The target is a WGR domain-containing protein from Candidatus Competibacteraceae bacterium.

Target sequence: MNQEVQPWVRLRWEKSTRHYEACLHPDLWGEWMLTVGWGRRGTRLGQMRDRPCASYAEGAARLAAVGKRRAQRGYRTVPGC

Starting antibody Fv, with heavy (HC) and light (LC) chains each numbered sequentially: VH: EVQLQQSGVELVRAGSSVKMSCKASGYSVNVLGINWVKQRPGQGLEWIGYNFDLVGLTTYNEKFKGKTTLTVDKSSNTAYMQLRSLTSEDSAVYFCARSRSNFNPGTLAYWGQGTTLTVSS VL: DIQMTQIPSSLSASLGDRVSISCRASQDISNFLNWYQQKPDGTIKLLIYFASKLFSGVPSRFSGSGSGTDYSLTISNLEQEDIATYFCQQVKSYPLTFGGGTKLEIK

Predicted starting complex, target first:
């Protein structure tokens, strides 16, 4: 994949001691995946889900929806990792 | 090659608004974030905000919230910054800058040449 | 907000010299620190990111170091083209903030 055309995306949100992350990335086979994870900051405890996407555009739309839901629930974005 | 071409010098009256442009080439303006930075004469740099159009994300420095609006027009591959209710404190050079990556959106890899804004009373 | 204190504010040196510019953050920024060069014509370029990583196309005479709250930019073998103002920037938390700048002149 040409990273300048379809760059990977990782966004992180935090609220108090909780965090939420989402990453739009290809899997080992080149299929776009949206991986989301959440839990408490600074612990190993948390949950994660992978969702294959039919296209980059679909993945970007799902990621935008994740961000909208995080903002509605009072999370704030933080600079990347 | 990635390039950001900014609109030219702006001379505007206090109380009015201005909308300056940042035309991208070498990539699609929506897939990597555009940051805006203010530099007053003889002074340092102030981060205004960040727009990542692909996912509808805009993050403002609280100091500039209410003062600025950051937008993108995909059809012209151009990012915009509007400043409203101008005062002399808004006289500065304004830069747009593209993020190095979506992992480190605050790392500003490519910069426009700057737009000089002068606000007259 | 994270405050970035940059010293010195100005620096005068000779061609071929080795100079260092200091940048201190008001709290730990975990190497989320960049360096930028602004030429006299106003153009700005990224030099160093993540405290020590050299950006593509930047001469190797530029180097960054530090950790925690204390960081530095070192320029070896100063050349005429290095006349510029240098800024550090933290990217650990919003709002992103810059140091006050260091104006480098050749005497």
């Amino acid at each position: 994949m040409n990273q300048e055309v379809q760059p990977w995306v990782r966004l992180r949100w935090e609220k108090s001691t909780r965090h939420y992350e989402a990453c739009l990335h290809p899997d080992l086979w080149g299929e776009w995946m949206l991986t989301v994870g959440w839990g408490r900051r600074g612990t190993r405890l948390g949950q994660m889900r992978d969702r294959p996407c039919a296209s980059y555009a679909e993945g970007a739309a799902r990621l935008a929806a994740v961000g909208k839901r995080r903002a509605q629930r009072g999370y704030r974005t933080v600079p990347g990792c | 090659e990635v390039q950001l071409q900014q609109s030219g010098v702006e001379l505007v009256r206090a109380g009015s608004s201005v909308k300056m442009s940042c035309k991208a080439s070498g990539y699609s303006v929506n897939v990597l974030g555009i940051n805006w930075v203010k530099q007053r004469p003889g002074q340092g740099l102030e981060w205004i905000g960040y727009n990542f159009d692909l996912v509808g994300l805009t993050t403002y420095n609280e100091k500039f919230k209410g003062k600025t609006t950051l937008t993108v027009d995909k059809s012209s591959n151009t990012a915009y910054m509007q400043l409203r209710s101008l005062t002399s404190e808004d006289s500065a050079v304004y830069f747009c800058a593209r993020s190095r990556s979506n992992f480190n959106p605050g790392t500003l890899a490519y910069w426009g040449q700057g737009t000089t804004l002068t606000v007259s009373s | 907000d994270i405050q970035m204190t940059q010293i010195p504010s100005s620096l005068s040196a000779s061609l071929g010299d080795r100079v260092s510019i200091s940048c201190r953050a008001s709290q730990d920024i975990s190497n989320f620190l960049n360096w930028y060069q602004q030429k006299p014509d106003g153009t700005i370029k990224l030099l160093i990111y993540f405290a020590s990583k050299l950006f593509s196309g930047v001469p190797s005479r530029f180097s960054g170091s530090g950790s925690g709250t204390d960081y530095s930019l070192t320029i070896s073998n100063l050349e005429q083209e290095d006349i510029a103002t240098y800024f550090c920037q933290q990217v650990k938390s919003y709002p992103l903030t810059f140091g006050g700048g260091t104006k480098l002149e050749i005497k």

Nothing here is measured in a lab; every structure and outcome is a computed prediction.

## Mutant 1: HC 54

The swap is HC leucine 54 to phenylalanine, in CDR-H2, where leucine rests against the target's helical Tyr56 and Ala60. The mutant is predicted to fall far short of the starting design, which remains the working design. No reliable pose emerges, but a rigid ring may be too bulky against this helix.

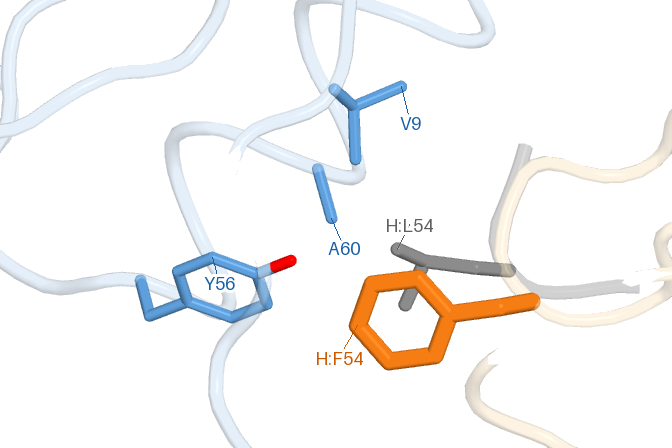
HC leucine 54 to phenylalanine near target Val9, Tyr56 and Ala60, with the old side chain gray, the new one orange and target residues blue. Each close-up shows one of several predicted models, with close polar atoms joined by dashes; the text counts only contacts that most of the models share.

## Mutant 2: HC 103

HC phenylalanine 103 to glutamate replaces a CDR-H3 ring lying against target Trp8 and Arg10. Predicted binding hardly moves, and phenylalanine stays. Glutamate loses Trp8 but forms a salt bridge with Arg10, probably an even trade.

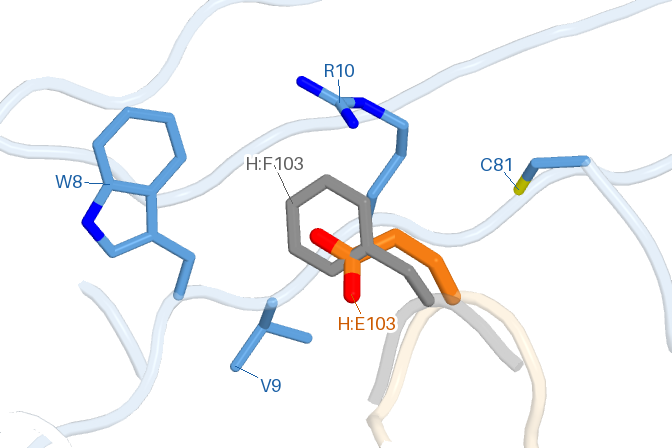
HC phenylalanine 103 to glutamate, with target Trp8, Val9, Arg10 and Cys81.

## Mutant 3: LC 93

LC serine 93 to glutamine lengthens a CDR-L3 residue that only grazes target Pro79. Predicted binding stays where it was, so the swap is left out. Glutamine also just brushes Pro79, apparently finding no use for its reach.

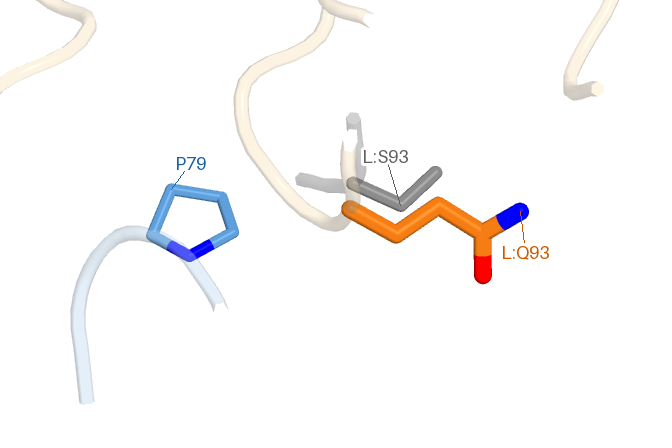
LC serine 93 to glutamine beside target Pro79.

## Mutant 4: HC 105 and LC 91

HC proline 105 to histidine comes with LC valine 91 to methionine. The old residues skim target Gly80 and Pro79, respectively. The model says the pair strengthens the interface, and this becomes the working design.

HC His105 hydrogen-bonds to the backbone of target Arg10, packs against Leu11 and Pro79, and pairs backbones with Pro79. Backbone bonds also appear from HC Asn102 to Arg10 and from HC Gly106 to Pro79. LC Met91 settles on Pro79, while LC Lys92 nears the like-charged target Arg41. Histidine supplies hydrogen-bond donors that proline lacks, which may tie CDR-H3 to both the target's strand and its tail, though neither swap is tested alone.

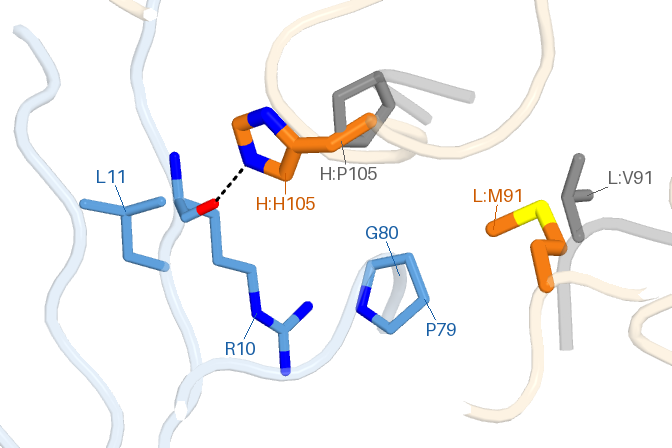
HC proline 105 to histidine and LC valine 91 to methionine, with target Arg10, Leu11, Pro79 and Gly80.

## Mutant 5: LC 94

LC tyrosine 94 to asparagine removes a ring spanning target Thr77, Val78 and Pro79. When it enters the working design, predicted binding declines sharply, and tyrosine is kept. Asparagine still touches Pro79 and hydrogen-bonds to Thr77, as HC Thr59 now does. However, Val78 is released, HC Asn102 and His105 lose their bonds to Arg10, and His105 leaves Leu11. Small polar contacts seem a poor substitute for the broad ring.

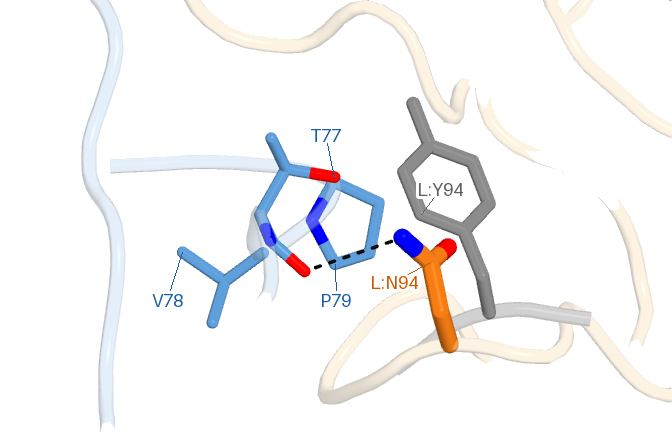
LC tyrosine 94 to asparagine, with target Thr77, Val78 and Pro79.

## Mutant 6: LC 96

LC leucine 96 to tyrosine changes another side chain resting on target Pro79. The mutant is expected to bind far less avidly and is dropped. The model cannot place it with confidence, so crowding around Pro79 is only a guess.

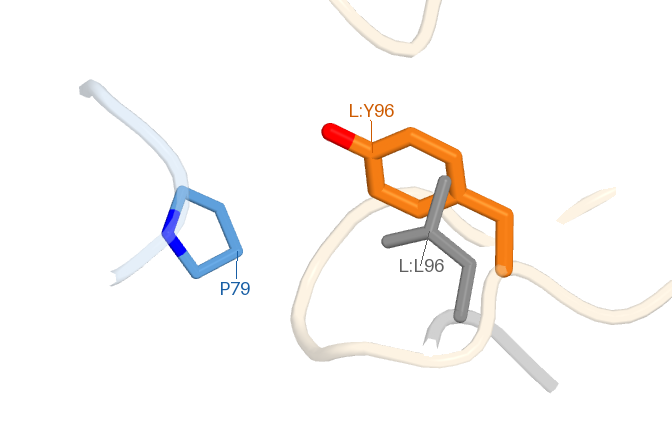
LC leucine 96 to tyrosine beside target Pro79.

## Mutant 7: HC 57 and LC 93

HC leucine 57 to tryptophan is paired with LC serine 93 to asparagine. The leucine contacts target Thr77, and the serine grazes Pro79. In the prediction, this mutant underperforms the working design and is set aside. Tryptophan reaches target Leu11 and hydrogen-bonds to Thr77, while asparagine bonds to Arg76. These added contacts do not explain the decline.

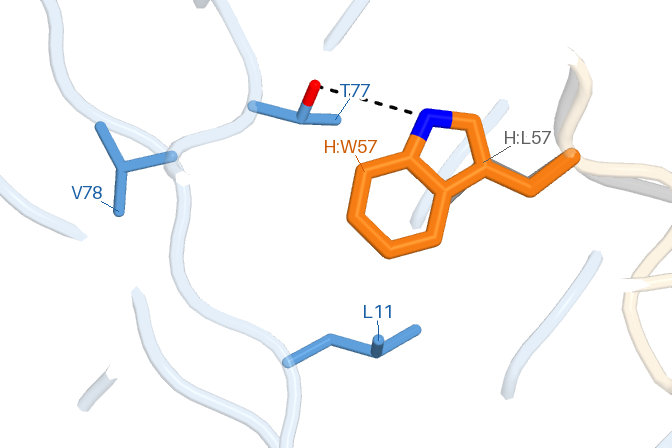
HC leucine 57 to tryptophan, with target Leu11, Thr77 and Val78.

## Mutant 8: HC 103 and 105

The swaps are HC phenylalanine 103 to histidine and HC histidine 105 to proline. Phenylalanine covers target Trp8 and Arg10 and pairs backbones with Cys81; histidine links Arg10, Leu11 and Pro79. Together the swaps impair predicted binding, and neither is kept. HC His103 gives up Trp8, HC Pro105 retains only packing on Pro79, and HC Asn102 loses its bond to Arg10. A looser hold on the strand is the likely cost.

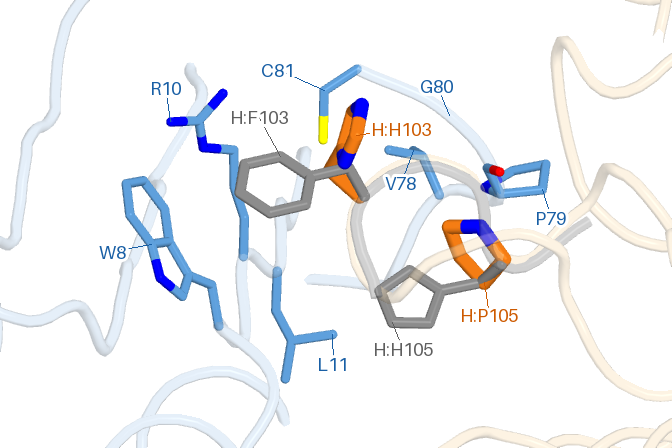
HC phenylalanine 103 to histidine and histidine 105 to proline, with target Trp8, Arg10, Leu11 and Val78 through Cys81.

## Mutant 9: HC 56 and 103, LC 93

This mutant combines HC glycine 56 to glutamate, HC phenylalanine 103 to glutamate and LC serine 93 to glutamate. Glycine has no steady contact, phenylalanine lies on target Trp8 and Arg10, and serine skims Pro79. Predicted binding gets better, and all three swaps join the working design.

HC Glu56 packs on target Ala64 and forms a salt bridge with Lys68. HC Glu103 again trades Trp8 for a salt bridge with Arg10, while LC Glu93 merely brushes Arg76 and Pro79. Acids plausibly suit these basic surroundings. Since the HC 103 swap was neutral earlier, the Lys68 bridge is a tempting explanation, but it is not isolated.

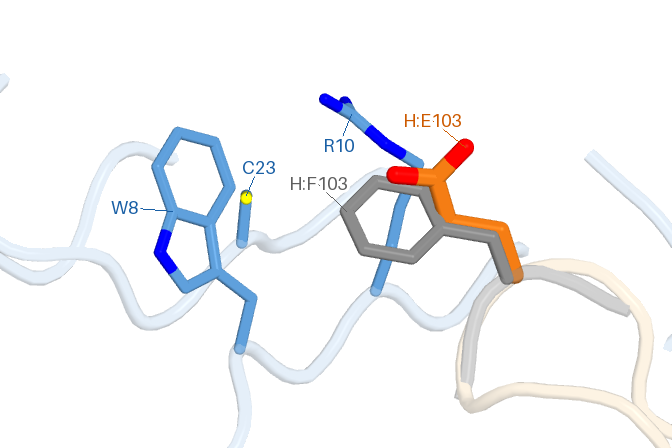
HC phenylalanine 103 to glutamate, with target Trp8, Arg10 and Cys23.

## Mutant 10: HC 28

HC serine 28 to isoleucine alters a CDR-H1 residue in glancing contact with target Asn2. The model rates the interface about the same, and serine stays. Isoleucine reaches target Val5, but packing at this edge apparently adds little.

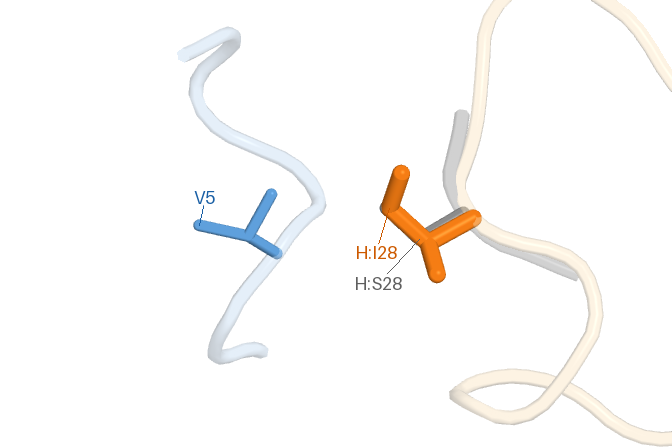
HC serine 28 to isoleucine beside target Val5.

## Mutant 11: LC 32 and 96

LC phenylalanine 32 to leucine accompanies LC leucine 96 to isoleucine. The old residues pack against target Gly80 and Pro79, respectively. With both introduced, predicted binding declines, and the working design stands. LC Ile96 keeps Pro79, but LC Leu32 has no steady contact, and HC Asn102 loses its bond to the backbone of target Trp8. A flat ring may cover glycine better, though either swap could be responsible.

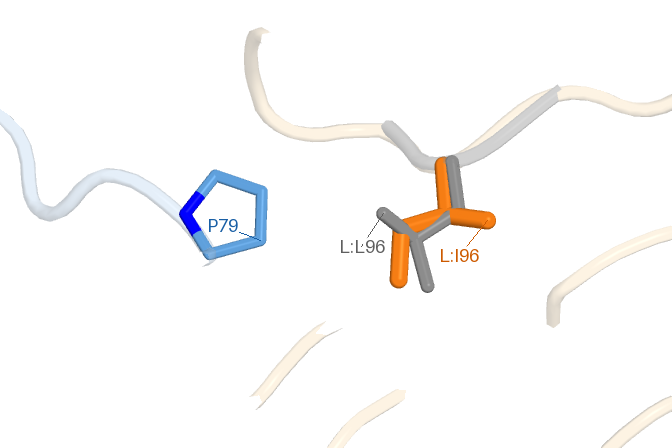
LC leucine 96 to isoleucine beside target Pro79.

## Mutant 12: HC 103 and 105, LC 91

Here the swaps are HC glutamate 103 to arginine, HC histidine 105 to leucine and LC methionine 91 to alanine. Glutamate pairs with target Arg10, histidine links Arg10, Leu11 and Pro79, and methionine rests on Pro79. The modelled mutant may well bind far less avidly, so it is discarded.

HC Arg103 puts a positive charge beside Arg10, HC Leu105 holds only Pro79, and LC Ala91 hardly reaches the target. The bonds from HC Asn102 to Arg10 and HC Glu56 to Lys68 also disappear. Repulsion and lost anchoring probably add up.

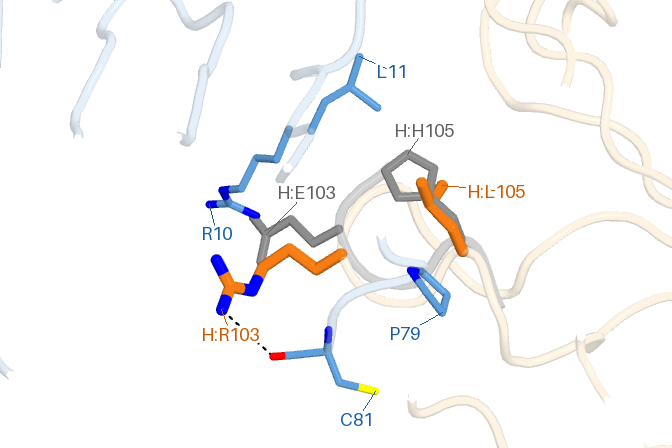
HC glutamate 103 to arginine and histidine 105 to leucine, with target Arg10, Leu11, Pro79 and Cys81.

## Mutant 13: LC 92

LC lysine 92 to leucine removes a positive charge near target Arg41. The mutant is predicted to underperform the working design, and lysine remains. Leucine only brushes target Val78 and Pro79. HC Tyr27 gains Val5, but LC Met91 leaves Pro79, HC Phe52 leaves Leu11, and HC Asn102 loses its Trp8 bond. These shifts seem to outweigh any relief from repulsion.

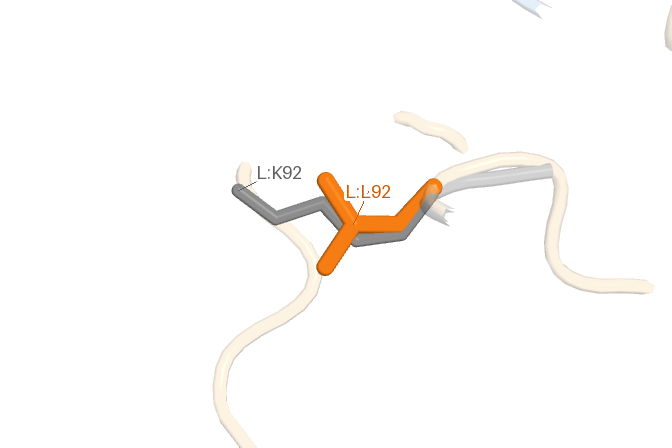
LC lysine 92 to leucine, with no target residue near enough to draw.

## Mutant 14: HC 100

HC arginine 100 to leucine changes a CDR-H3 residue with no lasting target contact. It makes little difference to predicted binding and is not adopted. Leucine finds no partner either, and LC Phe32 slips off target Gly80 at no evident cost.

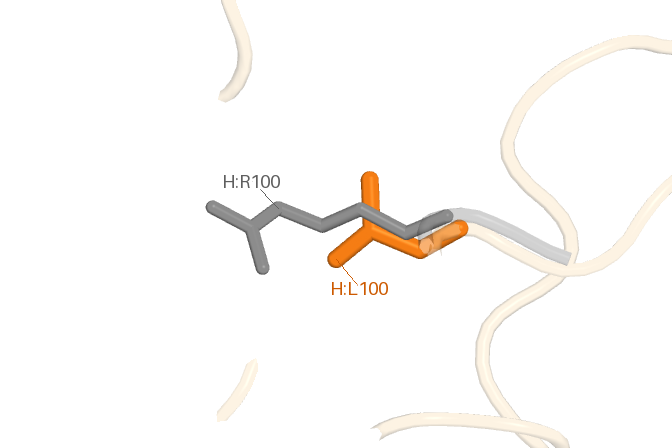
HC arginine 100 to leucine, with no target residue within drawing range.

## Mutant 15: HC 28, 32 and 55

The HC swaps are serine 28 to arginine, leucine 32 to isoleucine and valine 55 to leucine. The first two old residues graze target Asn2 and Glu4, respectively, while valine nestles against Leu11, Leu63 and Ala64. Predicted binding gets worse, and none is carried forward.

HC Arg28 packs on Glu4, HC Ile32 has no steady contact, and HC Leu55 exchanges Ala64 for Ala60. HC Glu56 also leaves Ala64, and HC Leu57 replaces Phe52 on target Leu11. The longer side chain at HC 55 may unseat CDR-H2, but its share is uncertain.

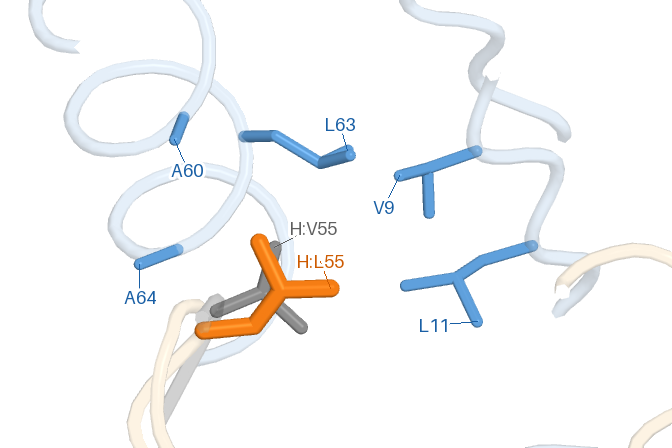
HC valine 55 to leucine, with target Val9, Leu11, Ala60, Leu63 and Ala64.

## Mutant 16: HC 32

HC leucine 32 to tyrosine replaces a side chain that only skims target Glu4. The model says this strengthens the interface, and it enters the working design. Tyrosine packs against target Pro7, although HC Phe52 loses Leu11. Aromatic rings sit well against proline, which likely explains the gain.

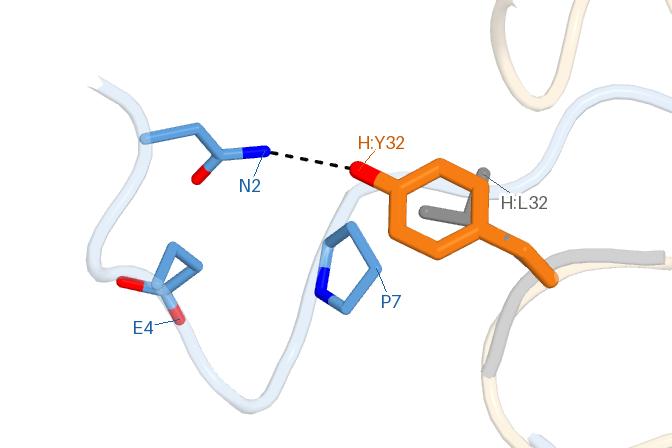
HC leucine 32 to tyrosine, with target Asn2, Glu4 and Pro7.

## Mutant 17: HC 103 and 105, LC 93

HC glutamate 103 to histidine comes with HC histidine 105 to serine and LC glutamate 93 to serine. The HC residues hold target Arg10, Leu11, Pro79 and Cys81 between them, while the LC glutamate grazes Pro79. Predicted binding declines steeply, and the working design is unchanged.

HC His103 just brushes Arg10, HC Ser105 skims Gly80 and Cys81, and LC Ser93 still grazes Pro79. HC Asn102 again loses its Arg10 bond. The collapse of the CDR-H3 bonding network is the probable cause.

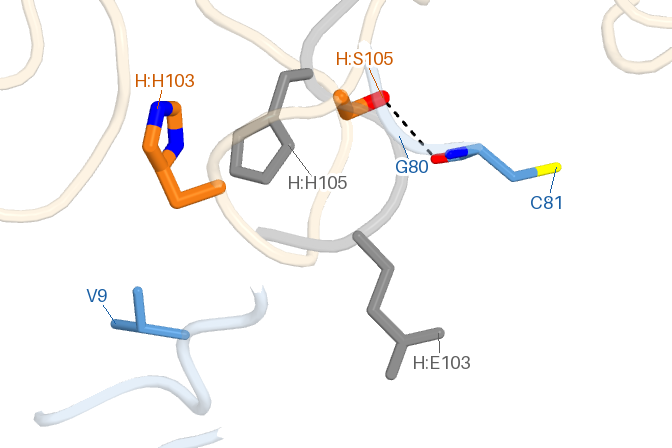
HC glutamate 103 to histidine and histidine 105 to serine, with the old binder laid onto the new pose near target Val9, Gly80 and Cys81.

## Mutant 18: HC 28, 32 and 54

The HC swaps are serine 28 to asparagine, tyrosine 32 to leucine and leucine 54 to tyrosine. Serine now has no steady contact, tyrosine covers target Pro7, and leucine lies on Tyr56 and Ala60. The mutant is expected to bind much less avidly and is not kept.

HC Asn28 grazes target Glu4, and HC Leu32 gives up Pro7. HC Tyr54 still meets Tyr56 and Ala60, but HC Val55 loses Leu11. Undoing the gain at HC 32 probably hurts, and a ring at HC 54 may again fit poorly.

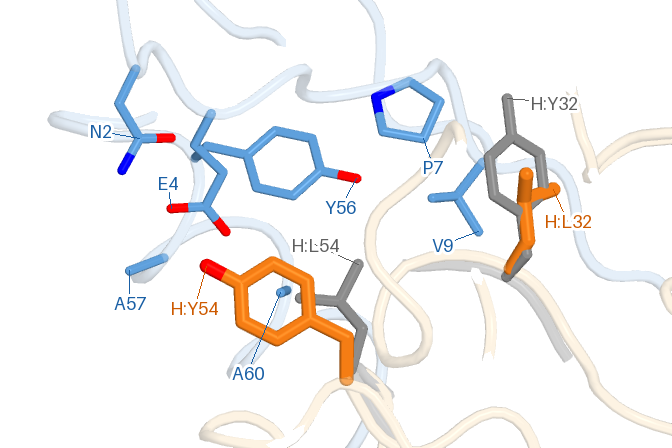
HC leucine 54 to tyrosine and tyrosine 32 to leucine, with target Asn2, Glu4, Pro7, Val9, Tyr56, Ala57 and Ala60.

## What the target favors

The best design is mutant 16, which carries HC Tyr32, Glu56, Glu103 and His105 with LC Met91 and Glu93. It has a confidently modelled interface and is predicted to bind far better than the start.

Final sequence: VH: EVQLQQSGVELVRAGSSVKMSCKASGYSVNVYGINWVKQRPGQGLEWIGYNFDLVELTTYNEKFKGKTTLTVDKSSNTAYMQLRSLTSEDSAVYFCARSRSNENHGTLAYWGQGTTLTVSS VL: DIQMTQIPSSLSASLGDRVSISCRASQDISNFLNWYQQKPDGTIKLLIYFASKLFSGVPSRFSGSGSGTDYSLTISNLEQEDIATYFCQQMKEYPLTFGGGTKLEIK

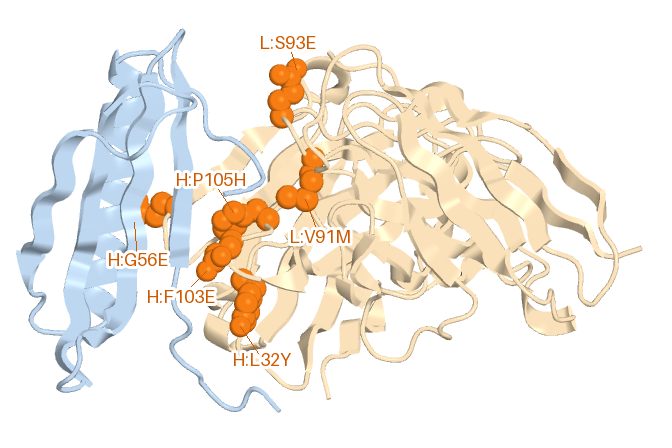
The final complex, with the target pale blue, the binder pale orange and side chains that differ from the start as orange spheres.

The predictions favor a CDR-H3 that joins the target's strand around Arg10 to its tail around Pro79, through HC Asn102, His105 and Gly106. Every mutant lacking histidine at HC 105 after its introduction fares worse, though always with other swaps present. Facing Arg10, HC 103 accepts glutamate or phenylalanine.

The target's prolines favor nonpolar cover: HC Val31 and Tyr32 on Pro7, and LC Met91, Tyr94 and Leu96 on Pro79. Its helix appears to suit compact aliphatic residues at HC 54 and 55, with glutamate at HC 56 facing Lys68.

The predictions argue against rings at HC 54 or LC 96, a small polar residue at LC 94, leucine in place of LC Lys92 and, less certainly, positive charge at HC 103. Single swaps at HC 28, HC 100 and LC 93 change little, and added contacts alone do not ensure better predicted binding.